Nanobody variants against an outer-membrane lipoprotein carrier protein

The target is the outer-membrane lipoprotein carrier protein from a Gammaproteobacteria bacterium.

Target sequence: MCNSFRSLLRHAGLLLCLWPGLAAQAGSDNLVGRYFADLRSFHAQFVQTVVDSNGEQVQDSKGEVWIEKPGRFRWDYRTPYRQLIVADGKRLWTWDEDLEQATVKTIDEALSSTPAMLLSGFRPLSEVMTWKPLENEDSMQWFSLSPRQADAAVESVRMAFAGGNLSIIEVVDDFGNRTRIVFSDTRRNQPVDPGLFELKLPPGTDIIGAEEP

Starting nanobody, numbered sequentially along the chain: QVQLQESGGGLVQAGGSLRLSCTTSGFTLSDYAMSWFRQAPGEEREFVGAITGLFGLIWYADSVKGRFTISRDNAKNTFYLQMNSLKTEDTAVYYCAKLDRITISSNPENADYWGQGTQVTVSS

Predicted structure:
């Protein structure tokens, strides 16, 4: 028993025990799951930047976002152009002030896995995405997110948490360009004015997709 | 160095199908609204359909709804138009266009960049 059993168990046990870090790593995944399971509403200022593969910033946009689960949100891009993306619980609207153009459609359950849709709360995040921790960077906890249903077109989606709060959503394409949304003045689970999810359009606005509710 | 290049046009009989591709470079495809327009001889450019930046939401002109499908492969920087149940009135040069924002427009004057177009001819 002693020498032969310990020798065989040590050889096989060493291979089986080479992965204790996976159990500890699985424990760190709880931050994303807990954050989104507890999230009922989200309100923040945001800056969206596009950074090319050389690290140069090629565009930025600024705005304010409100999300109230389930399925209501307002993304208000204010600079350089006023652009609204609003979900009222039944319909999804867009409005572009300078182009004088609106769109509307009934909400479709087959929405994409874009950063805005991930926060929308139409479906629990764990039903549509998996995530893995990444190396911490800039004193933030980073995670990589992937759709549960494998699509050939899935981009790299990453999230960063600072002090337990969602701070950054990032999409990186195959050419090294990055779209980064940085949140500030973040408020969770505070009351949200339901009027924010009603889009009021100027009379005579051209609307693509004017379907009856 | 924004570039858009359409391909996949050709001659097809009514009731047939074609798939157009718009290969893009010089920008991140998912960051901007992308549109398909078409122009028949002697007519102005007509909105066919579009996809928003980021959100990937799609709208169609009434004349093609239910027959045409827009899709986008962000990893390959390629924007598609699948055309089914083609009619002779679908005969046109088809153009892909990029806007400089996430929201779409049906007005061709709001496009930032255009492809050179691809001919679709539907014979009876």
């Amino acid at each position: 028993m002693c020498n032969s059993f310990r020798s065989l168990l040590r050889h096989a046990g060493l291979l089986l025990c080479l992965w204790p870090g996976l159990a500890a790593q699985a424990g760190s995944d709880n931050l994303v799951g807990r954050y989104f399971a507890d999230l009922r509403s989200f309100h923040a200022q945001f800056v969206q930047t596009v950074v090319d593969s050389n690290g140069e910033q090629v565009q930025d946009s600024k705005g304010e976002v409100w999300i109230e689960k389930p399925g209501r949100f307002r993304w208000d891009y204010r600079t350089p152009y006023r652009q609204l993306i609003v979900a009222d619980g039944k319909r999804l609207w867009t409005w572009d002030e300078d182009l004088e153009q609106a769109t509307v459609k009934t909400i479709d359950e087959a929405l994409s896995s874009t950063p805005a849709m991930l926060l929308s709360g139409f479906r629990p995040l764990s039903e549509v995405m998996t995530w893995k921790p990444l190396e911490n960077e800039d004193s933030m906890q980073w995670f990589s997110l992937s759709p549960r249903q494998a699509d050939a077109a899935v981009e790299s989606v990453r999230m960063a948490f600072a002090g337990g709060n969602l701070s950054i959503i990032e999409v990186v394409d195959d050419f090294g360009n990055r779209t980064r949304i940085v949140f500030s003045d973040t408020r969770r689970n505070q009351p949200v004015d339901p009027g924010l999810f009603e889009l009021k359009l100027p009379p005579g606005t051209d609307i693509i997709g004017a379907e009856e509710p | 160095q924004v570039q858009l290049q359409e391909s996949g046009g050709g001659l097809v009989q009514a009731g047939g199908s074609l798939r157009l591709s718009c290969t893009t470079s010089g920008f991140t495809l998912s960051d901007y609204a992308m549109s398909w327009f078409r122009q028949a001889p002697g007519e102005e450019r007509e909105f066919v359909g579009a996809i928003t930046g980021l959100f990937g939401l799609i709208w169609y002109a009434d004349s093609v709804k239910g027959r045409f499908t827009i899709s986008r492969d962000n990893a390959k920087n390629t924007f598609y138009l699948q055309m089914n149940s083609l009619k002779t009135e679908d005969t046109a040069v088809y153009y892909c266009a990029k806007l400089d924002r996430i929201t779409i427009s049906s007005n061709p004057e709001n496009a930032d960049y255009w492809g050179q177009g691809t001919q679709v001819t539907v014979s009876s």

Nothing here is measured in a lab: the structures and the effect of each mutation are computed predictions.

Step 1 combines F55Y in CDR2 with S106H in CDR3, and the modelled interaction gets much weaker. F55 sits among the target's hydrophobic F73, W75, I85, A116 and M117, of which tyrosine keeps only I85, perhaps because its hydroxyl is costly to bury. H106 still reaches target D206 and I208 but loses the serine's hydrogen bonding to Q101. Either mutation could be responsible, and the starting design remains the running best.

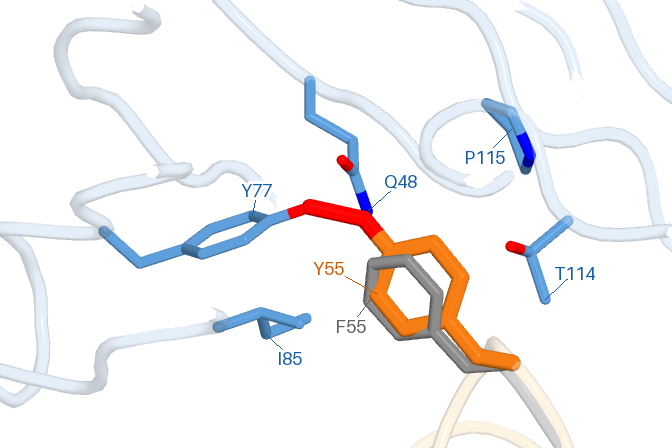
F55Y near target Y77, I85 and T114, with the old binder laid onto the new pose, the old side chain in gray, the new in orange and target residues in blue. In every panel, a dashed line is a polar contact in that particular model; some don't hold up in repeat predictions, and the text doesn't count them.

Step 2, D31I in CDR1, leaves predicted affinity about the same. The aspartate lies against target T179 and hydrogen bonds to it, while isoleucine rests on target V50. The binder's Y32 also moves its hydrogen bond from target Q59 to the backbone of V58. Trading a polar contact for a hydrophobic one seems to come out even, and the mutation is not kept.

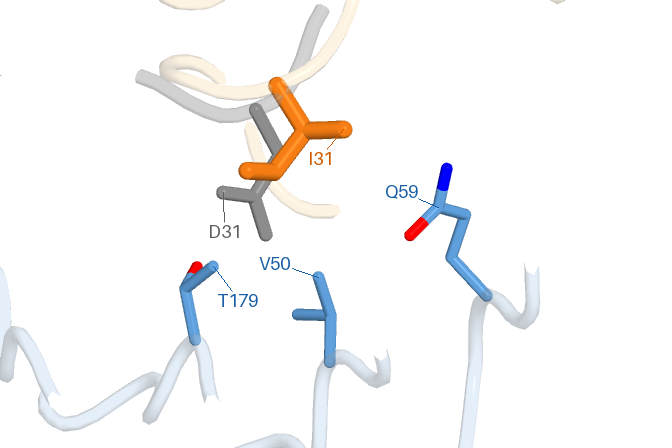
D31I with target V50, Q59 and T179.

Step 3 pairs F55Y with I58N, both in CDR2, and ranks far lower. In the running best, F55 occupies its hydrophobic pocket and the backbone of I58 hydrogen bonds to target K105. The variant cannot be placed reliably on the target, so there are no new contacts to explain the result. Both mutations are dropped.

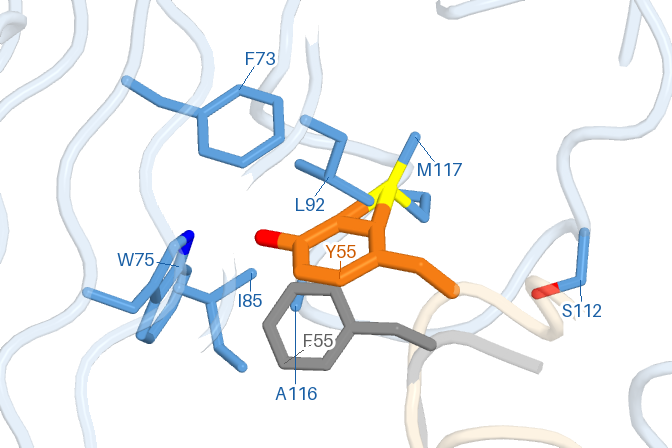
F55Y with target F73, W75, I85, A116 and M117.

Step 4, D31Y, is predicted to boost binding greatly. Tyrosine leans on target V50 and also hydrogen bonds to T179, although the binder's Y32 loses its bond to target Q59. The likely advantage is that a ring with a polar tip serves both the hydrophobic and the polar partner, where aspartate and isoleucine each serve one. D31Y enters the running best.

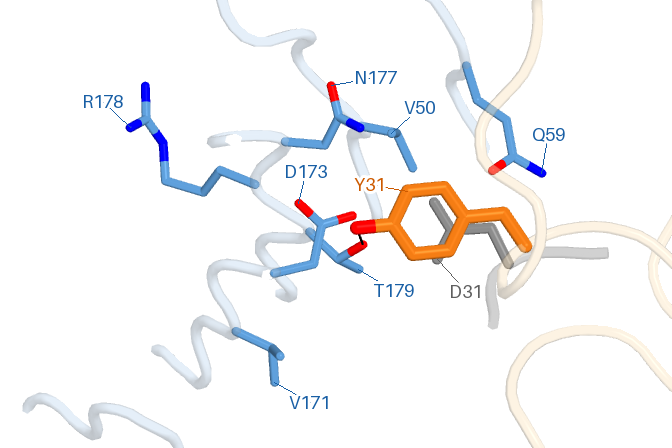
D31Y with target V50, Q59, N177 and T179.

Step 5 makes L54F and F55V in CDR2, and the pair is disfavored by the calculation. Position 54 only grazes target Q48, Y77 and T114 with either side chain. F55 at this stage presses against target W75, Y77, I85, A116 and M117, whereas valine merely brushes I85 and S112. The smaller side chain at 55 is the more plausible cause, though it is not tested alone. Neither mutation is kept.

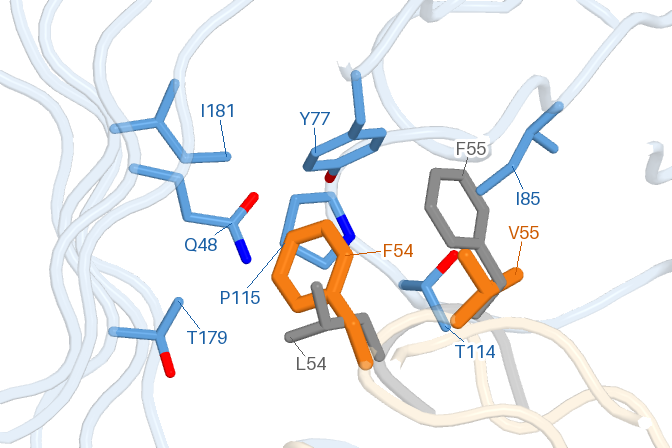
L54F and F55V with target Q48, Y77, I85 and T114.

In step 6, S105T and N110Q in CDR3 lower the predicted affinity. S105 sits against target Q101 and hydrogen bonds to it, while the branched threonine makes only faint contact there. Q110 rests on target L99 just as the asparagine does. The binder's D100 also loses its hold on target Y81. The lost polar contacts may account for the decline, and the running best stands.

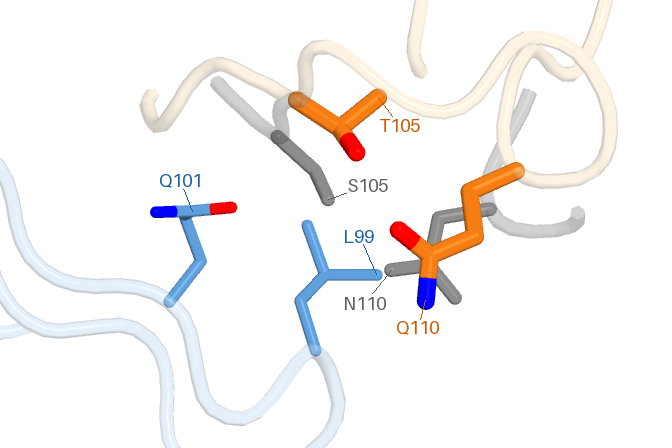
S105T and N110Q with target L99 and Q101.

Step 7 tries F55E alone, which is predicted to diminish binding sharply. Glutamate gives up the ring's hydrophobic partners and lies against target T114. The pose shifts, separating binder L57 from target L92 and binder D100 from target Y81. A charged group appears to be a poor substitute for a nonpolar ring here, and F55 stays.

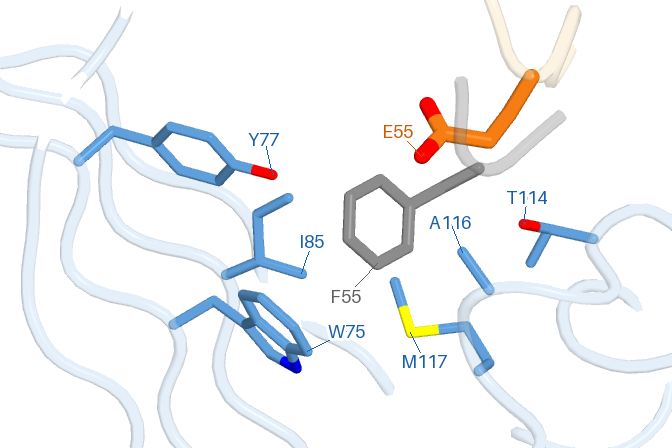
F55E with target W75, Y77, I85, T114, A116 and M117.

With I102P in CDR3, step 8 ranks higher. Isoleucine contacts target Y77 and makes a backbone hydrogen bond to Q83, while proline only skims target Q59, so the local contacts do not explain the gain. The binder settles into a different pose, in which its T28 hydrogen bonds to target D52 and N54 and its F55 leaves target Y77, I85 and A116. Proline restricts the backbone and may favor a loop shape that suits this placement. I102P joins D31Y in the running best.

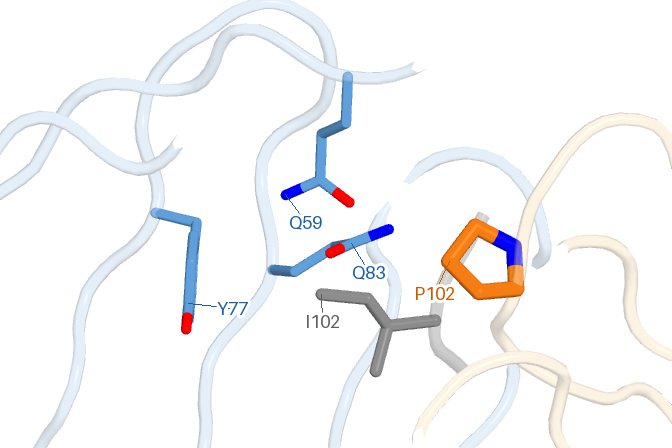
I102P with target Q59, Y77 and Q83.

Step 9 brings L57E in CDR2 and T103N in CDR3, and the modelled interaction gets stronger. E57 keeps the leucine's contact with target L111 and adds a salt bridge to K105. N103 retains the threonine's hydrogen bond to target D96 and also reaches Q83. Elsewhere, binder S30 gains a bond to the backbone of target S53, and binder W59 loses its bond to the backbone of target V104. Each new side chain adds a polar partner while keeping the old contact, so either or both may help. Both are carried forward.

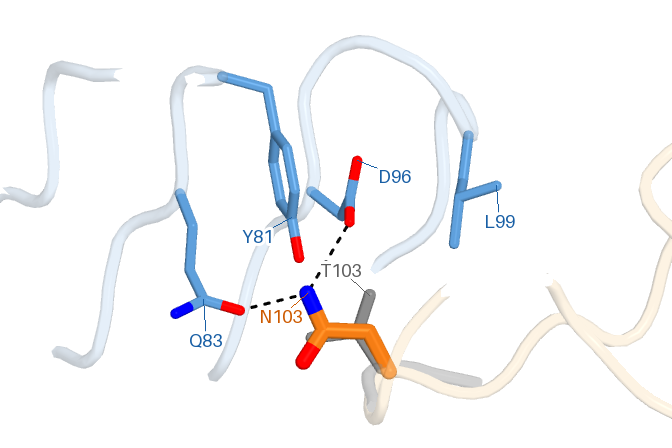
T103N with target Y81, Q83, D96 and L99.

Step 10 is Y31K, and predicted affinity is lower. In the current pose, Y31 spreads across target V50, V58 and Q59 and hydrogen bonds to Q59. Lysine keeps only V58, and binder T28 turns from target D52 and N54 toward E56. A thin, charged chain probably covers the valines less well than a ring does. The running best keeps Y31.

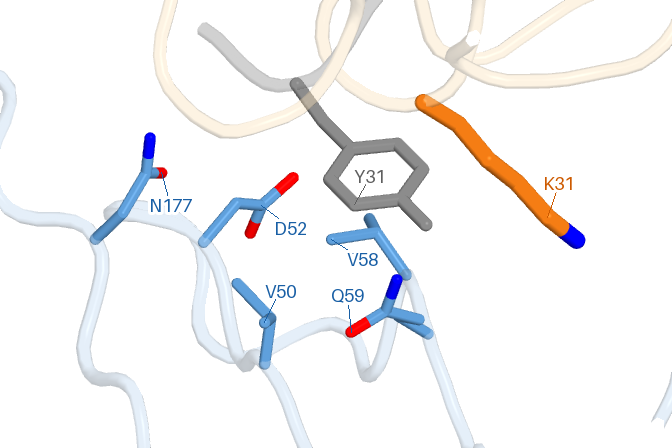
Y31K with target V50, D52, V58 and Q59.

Step 11, L99Y in the binder's CDR3, ranks about level with the running best. The leucine has only a glancing contact with the target's own L99, and tyrosine finds no consistent partner. The position seems to contribute little to the interface, and the mutation is left out.

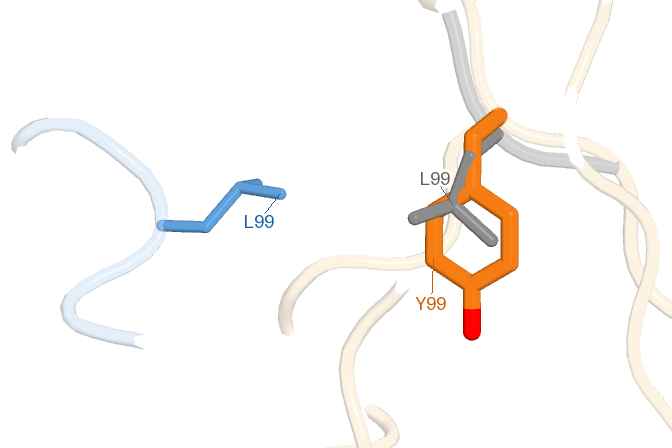
The binder's L99Y with target L99.

Step 12 combines S30H in CDR1 with F55H in CDR2, and the modelled interaction gets weaker. S30 hydrogen bonds to target S53 and N177 and sits against F175, all of which histidine exchanges for contact with D52. F55 now lies against target T114, P115, V154, V171 and D173, with a backbone hydrogen bond to D173, but the more polar H55 retains only T114. Binder T28 also loses target D52 and N54. Both sites give up contacts, so the cost cannot be assigned to one, and neither mutation is kept.

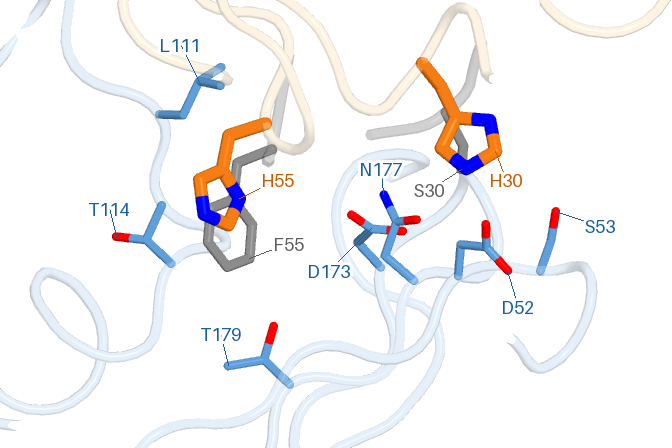
S30H and F55H with target D52, S53, T114, D173 and N177.

In step 13, Y31T and N103Y together are predicted to diminish binding. The short threonine reaches target V58 but misses V50 and Q59. Y103 still hydrogen bonds to target Q83 but no longer to D96. Hydrogen bonds from binder S30 to target S53 and from the F55 backbone to target D173 disappear too. Too little bulk at 31, too much at 103, or both could explain this. The running best is unchanged.

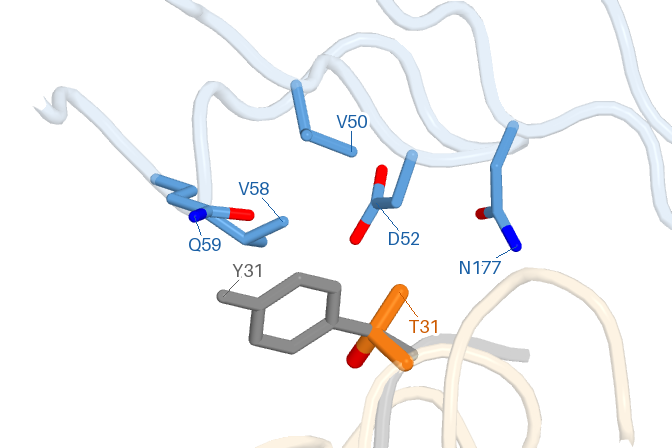
Y31T with target V50, V58 and Q59.

Step 14, T28I in CDR1 with N107R in CDR3, is strongly disfavored by the calculation. An isoleucine side chain cannot make the threonine's hydrogen bonds to target D52 and N54, and nearby binder S30 loses target S53 and F175. R107 replaces a residue that hardly meets the target, forming salt bridges with target E100 and D206 and a hydrogen bond to the G204 backbone. The disruption in CDR1 may outweigh these gains, though the arginine's own effect is unknown. Both mutations are dropped.

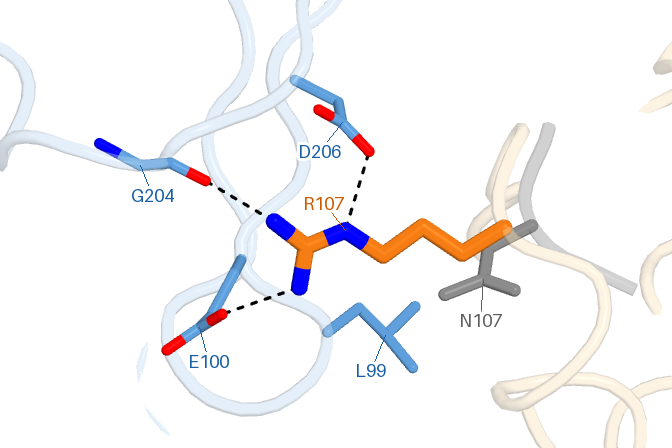
N107R with target E100, G204 and D206.

Step 15 makes T28S, with essentially no change in predicted affinity. Serine still touches target D52 and hydrogen bonds to it, although the bond to N54 goes, as does the contact between binder N74 and target F175. This suggests that a small hydroxyl side chain facing D52 is enough. T28 is retained.

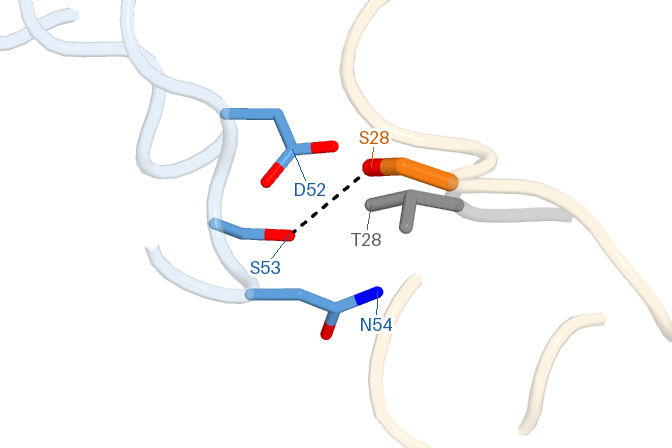
T28S with target D52, S53 and N54.

The best design overall is the one from step 9, which carries D31Y, L57E, I102P and T103N. It ranks far higher than the start, and its interface is predicted with confidence.

Final sequence: QVQLQESGGGLVQAGGSLRLSCTTSGFTLSYYAMSWFRQAPGEEREFVGAITGLFGEIWYADSVKGRFTISRDNAKNTFYLQMNSLKTEDTAVYYCAKLDRPNISSNPENADYWGQGTQVTVSS

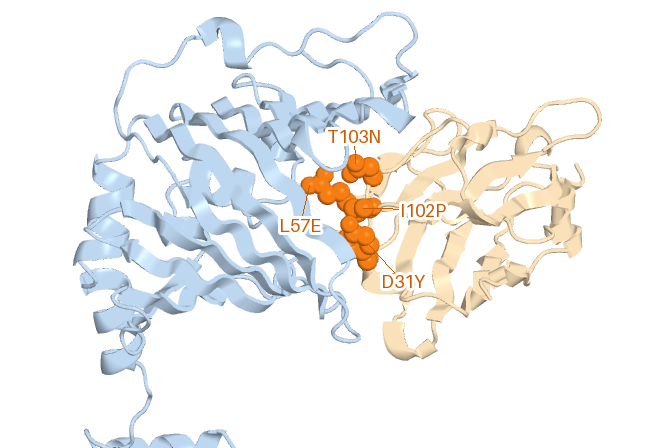
The whole final complex, with the target in pale blue, the binder in pale orange and the side chains that differ from the start as orange spheres.

Against this target, the predictions favor aromatic side chains at binder positions 31 and 55. Tyrosine at 31 covers target V50 and V58 while also making a hydrogen bond. Phenylalanine at 55 meets a largely nonpolar surface in both poses, and every variant that replaces it ranks lower, although only glutamate is tested alone. In CDR1, small hydroxyl residues at 28 and 30 suit the target loop from D52 to N54 and nearby N177. Proline is favored at 102, probably for loop shape. Glutamate at 57 and asparagine at 103 are favored as a pair, the first facing target K105 and the second target Q83 and D96. Binder serines 105 and 106 hydrogen bond to target Q101. Among positions never varied, binder F47, W59 and I104 gather around target I208, and binder R101 forms a salt bridge with target D96.

The calculation disfavors glutamate at 55 and lysine in place of Y31. With less certainty, because the mutations come in pairs, it also argues against smaller or more polar residues at 55, and against bulkier replacements that cost hydrogen bonds at binder positions 28, 30, 103, 105 and 106. New salt bridges at the edge of the interface do not rescue predicted binding in a variant that loses its CDR1 hydrogen bonds to the target loop.